Student: The target is a cyclophilin-like domain-containing protein, with this sequence: MQDIRQIRILCQETEIIYTLNDSQAATELYNQLPLEVPVENFSHNEKIFYPLESLDTSDAPLASGGSGILAYYAPWQDVVLFYDDFQANSALFALGTCTAGETEIAALHGTIRIEKVVE

The starting design is an antibody Fv: VH: EVQLLESGGGLVQPGGSLRLSCAASGFTISDYITSWVRQAPGKGLEWVSSIRSTSGRTYYADSVKGRFTISRDNSKNTLYLQMNSLRAEDTAVYYCARGDGISPSSPFPFDVWGQGTTVTVSS VL: QAVLTQPASLSASPGASASLTCTLRSGIGDGAFNSYWYQQKPGSPPQYLLRYDDLSDKQQGSGVPSRFSGSKDASANAGILLISGLQSEDEADYYCMILLNPGFVFGGGTKLTVL

The two are predicted to dock like this:
Amino acid sequence: MQDIRQIRILCQETEIIYTLNDSQAATELYNQLPLEVPVENFSHNEKIFYPLESLDTSDAPLASGGSGILAYYAPWQDVVLFYDDFQANSALFALGTCTAGETEIAALHGTIRIEKVVE
Amino acid sequence: EVQLLESGGGLVQPGGSLRLSCAASGFTISDYITSWVRQAPGKGLEWVSSIRSTSGRTYYADSVKGRFTISRDNSKNTLYLQMNSLRAEDTAVYYCARGDGISPSSPFPFDVWGQGTTVTVSS
Amino acid sequence: QAVLTQPASLSASPGASASLTCTLRSGIGDGAFNSYWYQQKPGSPPQYLLRYDDLSDKQQGSGVPSRFSGSKDASANAGILLISGLQSEDEADYYCMILLNPGFVFGGGTKLTVL
């Protein structure tokens, strides 16, 4: 039986849910939660935040797709919340996918709270 | 036509201050990552500071942190570098450069450069 | 210990190929290495040449001849700029650069001489 790990992003009244993959990087992000960190917009397609510690990407798949992809950009050590199409690259790794609240990603601002979803 | 034009270089004593300007034309400065890169006489390139496109977040090399401040004035389409507590090792040609911000996770940093402005720090 | 190491100089004959290396210091990065390359001629600002990334075609700078190309040697932790069909105008300084949190790091540069 494979456990399904979900995280939630909270900003004022907004809730966004991601289902994490089983990579070491996703596991390390999960184990740093809860986090309360600034979120920043970059360009027209991503929100970013910085985890407390860098993530091990050795077994992580490369990110592909578009809006709703949760990724990690290893050279800058930031977690990326995509809300539009993006160009794949060899340093951009997938952490998970959005399963609720995708249309709210672009509106994230200020300080966000990131928590485990526990049933 | 995309251009960057630096100004404000000159001779200054150690401990002094100087403000560099970079006038951008042919593009909107807040749509791109914009940066200062310097080159000491006879030496290689050294990244100094950057300001991100829409967020305006600033980044600094360790060698200038706490002494230099990057900023921009979007209404004048101009990038600035305020340099305080100048040292002899800050002597360099200072280039203004633009990065393509199509994808922040895969940028094309420094695709357009200005011609540079010279800062000399000596007593 | 420099983060990026480039040979200080390299010589090659007209018509030959030059292979310029840019080695990332051991223990930096997680094995992902995307290199950016710049050419600088005396008295001029640097000019962007290309970016190399395994997943996509190289991102060639505007007006850069196709005889300039990039690759990498993962076992040596090195980026490579290849210049084929060398011409006298290729004589210049060449810098590699990487994105490294919180910003960017340049190599020390290689002076290419075409003899």

With each chain numbered sequentially, how does it sit?

Tutor: Every structure and binding verdict here comes from computation, not measurement. Antibody residues are labelled heavy or light.

In CDR-H2, heavy R52 lies against target F42 and W76, heavy R57 forms a salt bridge with target E40, and heavy Y59 hydrogen-bonds to target Y50. In CDR-H3, heavy P104 and S105 reach target F42, Y73, N89 and L92. CDR-L3 meets target P75, W76 and Q77, while light D53 and L55 cover the region around target N89 and S90.

Student: Taking the best design so far as the parent sequence, what does heavy S105T do to binding?

Tutor: It is predicted to impair it. The serine fits against target Y73 and L92, and its backbone hydrogen-bonds to target N89. Threonine keeps the hydroxyl but adds a methyl branch, which may crowd this spot. The mutant cannot be placed reliably, so that remains an inference.

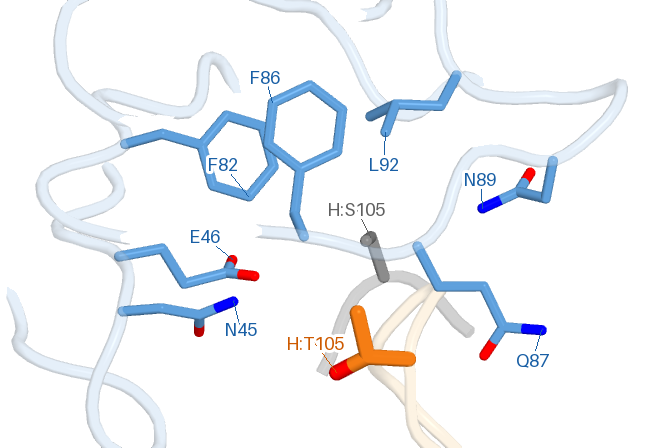
Heavy S105T laid onto the parent pose, with the old side chain gray, the new one orange and target residues, including N89 and L92, blue. Each close-up shows one of several predicted models, with close polar atoms joined by dashes; the text goes by what most predictions agree on, which may be fewer bonds.

Student: How does light D57N bind compared with the parent sequence?

Tutor: More weakly, by prediction. The edit removes a negative charge with little change in shape. The aspartate has no stable target contact and the mutant's placement is uncertain, so contacts don't explain the loss.

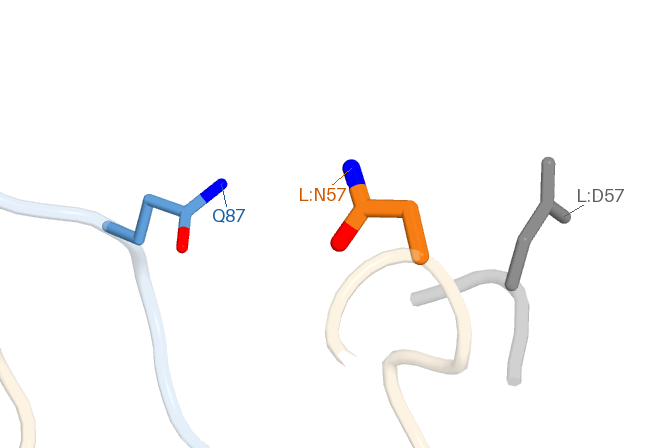
Light D57N with target Q87.

Student: Should light L100I go into affinity maturation?

Tutor: No, it seems to undermine predicted binding. The leucine only grazes target P75 and W76. Isoleucine branches nearer the backbone and might disturb CDR-L3, but there is no dependable pose to confirm that.

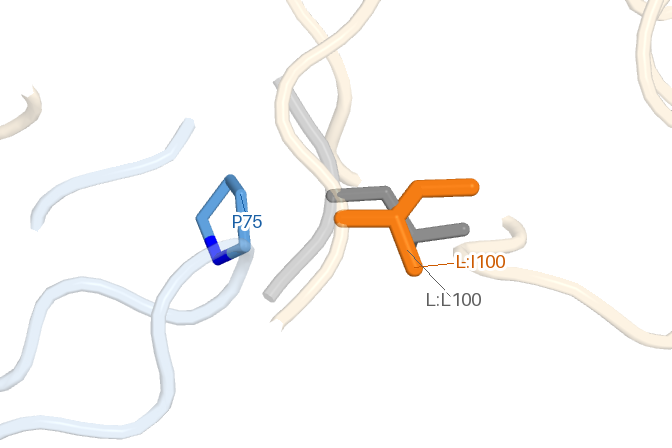
Light L100I with target P75.

Student: Is binding preserved in heavy S106N/light G103I?

Tutor: No, it is predicted to fall. Heavy S106 brushes target Q87 and N89, and light G103 brushes target W76. Both edits enlarge small loop residues and could strain the fit, but the mutant has no trustworthy pose, and neither edit can be singled out.

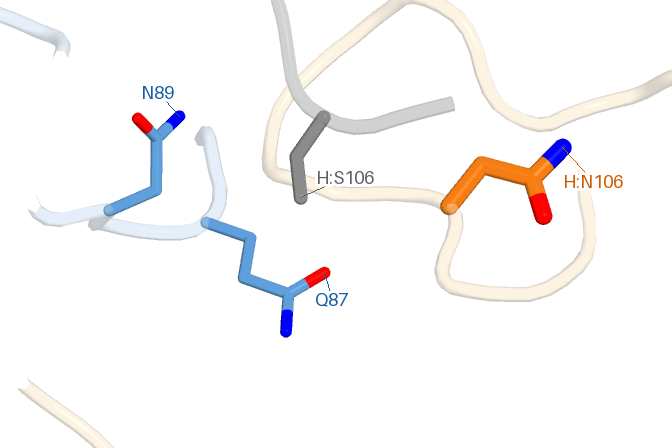
Heavy S106N laid onto the parent pose, with target Q87 and N89.

Student: Is heavy R52Y affinity-enhancing, affinity-reducing or neutral?

Tutor: Affinity-reducing, as modelled. The flexible arginine rests on target F42 and W76. Tyrosine might seem a natural partner for those aromatics, but its broad, rigid ring may not fit. No reliable pose emerges to check.

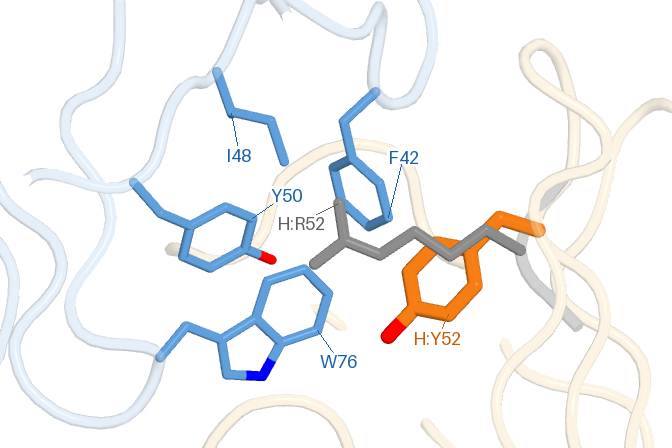
Heavy R52Y with target F42, I48, Y50 and W76.

Student: Briefly, what about heavy P104H and binding?

Tutor: Essentially no predicted effect. Proline touches target F42. Histidine keeps that contact, reaches target I48, Y73, W76 and V80, and hydrogen-bonds to target E46 and D78. Light G103 also gains a backbone hydrogen bond to target W76.

However, light A32 leaves target A91, and light F104 leaves target W76. Those losses, and the cost of burying polar groups, may cancel the gains. The starting design remains the parent sequence.

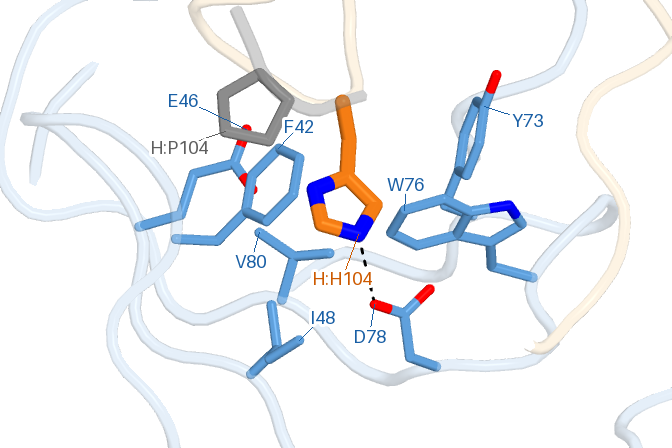
Heavy P104H with target F42, E46, Y73, W76 and D78.

Student: How does heavy R52I/light P102R compare with the parent sequence?

Tutor: It is predicted to bind far more tightly. Light P102 hardly reaches target W76, whereas arginine lies against target Y50 and W76 and hydrogen-bonds to the backbone of target W76 and Q77. Its own backbone pairs with that of target P75. Arginine plausibly suits this site because it can both rest on aromatic rings and donate hydrogen bonds to carbonyls.

Heavy I52 keeps a nonpolar contact with target F42 but gives up W76. Heavy I102 now touches both rings and makes a backbone hydrogen bond to target Y73, while heavy P104 loses target F42 and heavy S105 its bond to target N89. Credit can't be divided between the edits, and both enter the parent sequence.

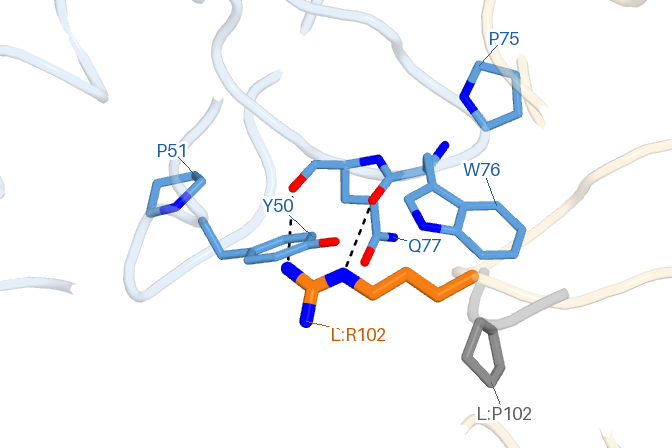
Light P102R with target Y50, P75, W76 and Q77.

Student: Should heavy S105L/light D57N be taken forward?

Tutor: No, it seems to weaken modelled binding greatly. In the current parent sequence, heavy S105 hydrogen-bonds to target N45, and light D57 to target Q87. Leucine touches target N45, F86 and Q87, but has no hydroxyl to keep the bond. Light N57 makes no lasting contact, and heavy S106 loses its bond to target S43. The added packing probably fails to repay these polar losses, though each edit's share is unknown.

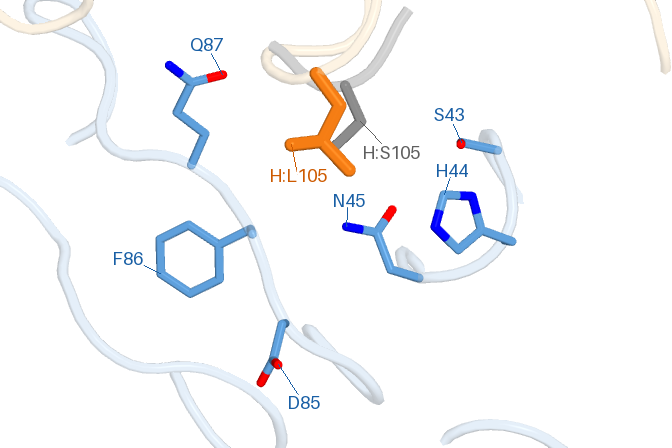
Heavy S105L with target S43, N45, F86 and Q87.

Student: Does light G103H preserve binding?

Tutor: Yes, predicted binding is essentially preserved. Histidine, like glycine, only skims target W76, so its ring appears to add little. Heavy I102 loses its backbone hydrogen bond to target Y73 without evident cost. The edit is not kept.

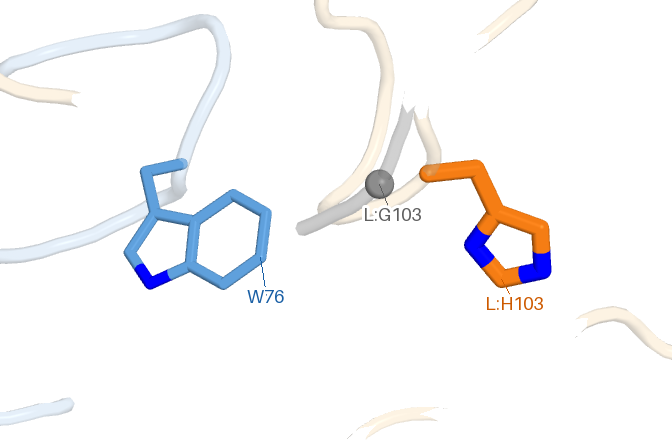
Light G103H with target W76.

Student: How would you classify heavy Y59I?

Tutor: As affinity-reducing in the prediction. Isoleucine still touches target W76 but cannot make tyrosine's hydrogen bond to target Y50, suggesting that nonpolar bulk alone is insufficient here. Heavy I102 also loses its bond to target Y73, and light L55 parts from target L62.

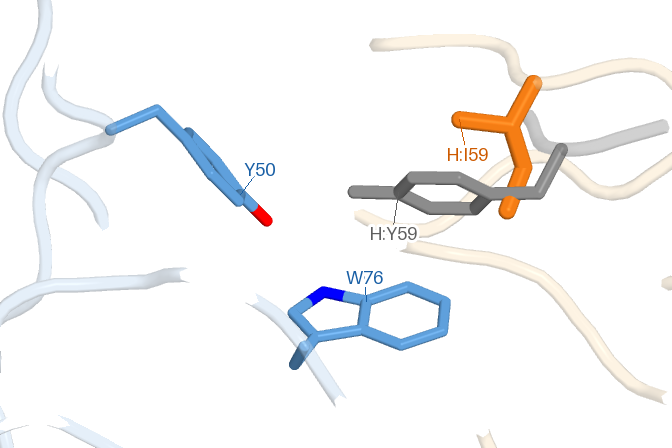
Heavy Y59I with target Y50 and W76.

Student: In short, what does light L55Y/R102I do to binding?

Tutor: It is predicted to impair it severely. Light L55 touches target L62, A88, N89 and S90, and tyrosine retains only L62 and A88. Light I102, short and nonpolar, keeps none of arginine's contacts around target W76.

Heavy I33 and I52 gain contact with target W76, and heavy S53 with target F42. But heavy R57 loses its salt bridge to target E40, and heavy I102 loses target F42 and Y73. Removing the arginine is a plausible cause, although the tyrosine may contribute.

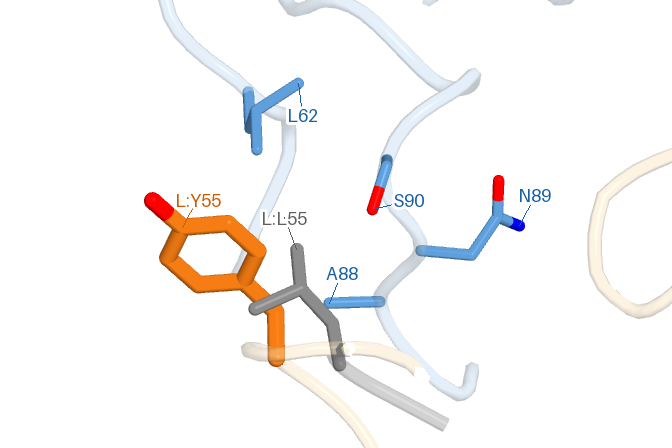
Light L55Y with target L62, A88, N89 and S90.

Student: Does binding hold up in light N34I/R102N?

Tutor: No, computed binding is greatly reduced. Light I34 still touches target N89 but loses asparagine's hydrogen bond to it. Light N102 keeps the backbone pairing with target P75, touches W76 and bonds to Q77. Being shorter than arginine, it misses target Y50 and the backbone of W76 and Q77.

Heavy S105 gains a hydrogen bond to target E46, but heavy R57, I102 and S106 lose their polar links to target E40, Y73 and S43, respectively. Either edit, or both, could be responsible.

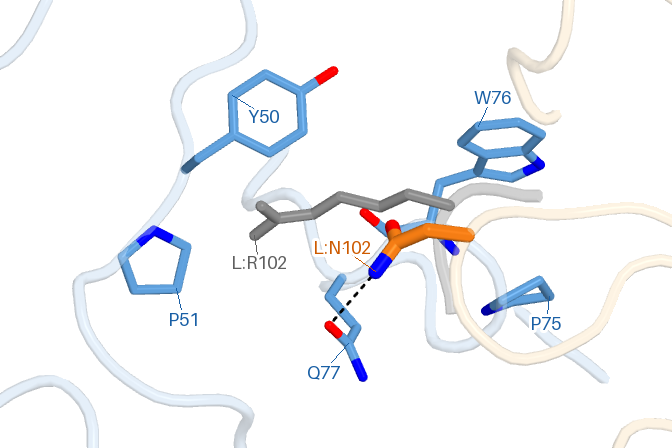
Light R102N with target Y50, P75, W76 and Q77.

Student: Is heavy S55K/R57H enhancing, reducing or neutral for affinity?

Tutor: Strongly reducing, by prediction. Both original residues hold target E40, heavy S55 by a hydrogen bond and heavy R57 by a salt bridge, and the arginine also leans on target Y50. Histidine is shorter and mostly uncharged, while lysine, though positive, may be too long for serine's place. The mutant's pose is unresolved, so this is tentative.

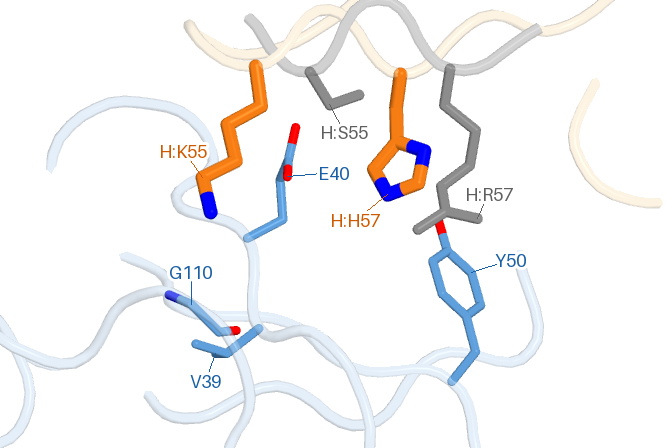
Heavy S55K/R57H with target E40 and Y50.

Student: Does light S35I belong in affinity maturation?

Tutor: Yes, it seems to boost predicted binding, and it joins the parent sequence. Neither serine nor isoleucine holds a contact with the target, and light D57 actually loses packing and a backbone hydrogen bond to target Q87. Contacts don't explain the gain, though isoleucine might steady CDR-L1 from within.

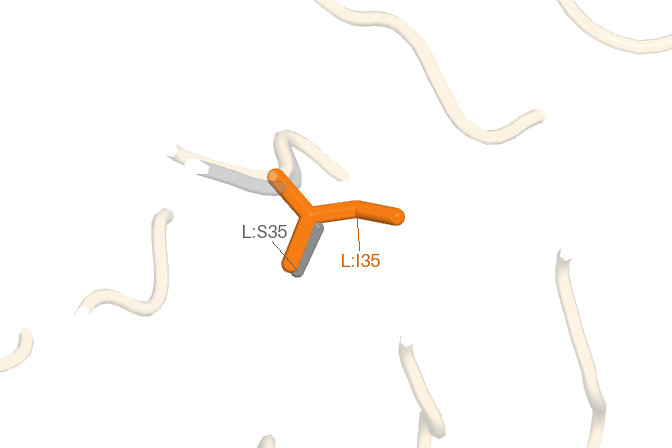
Light S35I, with no target residue near enough to draw.

Student: What effect does heavy S106G have on binding?

Tutor: Predicted binding is not preserved, and the drop is large. Glycine lacks the hydroxyl with which serine bonds to target S43, and may also loosen CDR-H3. Heavy T54 loses its bond to the backbone of target N41, and a new contact between light S56 and target Q87 apparently doesn't compensate.

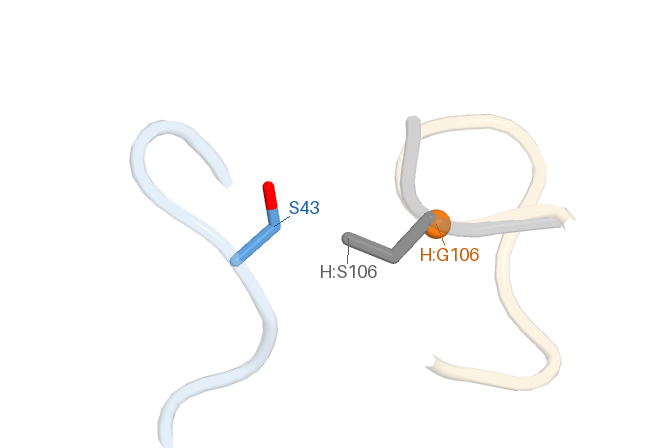
Heavy S106G with target S43.

Student: Which design comes out best overall?

Tutor: The one carrying heavy R52I/light S35I/light P102R. Its interface is modelled with confidence, and it is predicted to bind far better than the start. Its sequence is: VH: EVQLLESGGGLVQPGGSLRLSCAASGFTISDYITSWVRQAPGKGLEWVSSIISTSGRTYYADSVKGRFTISRDNSKNTLYLQMNSLRAEDTAVYYCARGDGISPSSPFPFDVWGQGTTVTVSS VL: QAVLTQPASLSASPGASASLTCTLRSGIGDGAFNIYWYQQKPGSPPQYLLRYDDLSDKQQGSGVPSRFSGSKDASANAGILLISGLQSEDEADYYCMILLNRGFVFGGGTKLTVL

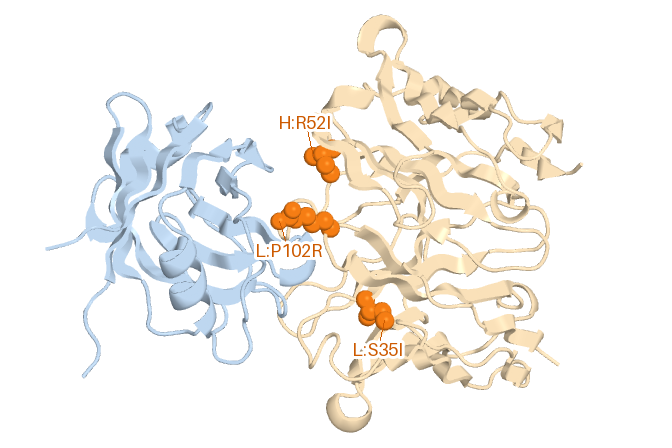
The final complex, with the target pale blue, the binder pale orange and the side chains that differ from the start as orange spheres.

Student: What does this target want from a binder?

Tutor: The predictions favor covering the aromatic patch of target F42, Y50 and W76 while making hydrogen bonds around it. That means arginine at light 102, paired with isoleucine at heavy 52 and supported by nonpolar heavy I102, plus a hydrogen-bonding tyrosine at heavy 59. Around that patch, they favor heavy S55 and a positive heavy R57 for target E40, small hydroxyl side chains at heavy 105 and 106 for target N45 and S43, and polar light N34 and D53 with nonpolar light L55 around target N89. Away from direct contact, they prefer isoleucine at light 35.

They disfavor tyrosine at heavy 52, extra bulk at heavy 105, glycine at heavy 106, and the combinations that replace light R102 or heavy R57. More broadly, designs that trade an interface hydrogen bond for nonpolar packing tend to fare worse, and extra contacts alone do not promise better predicted binding.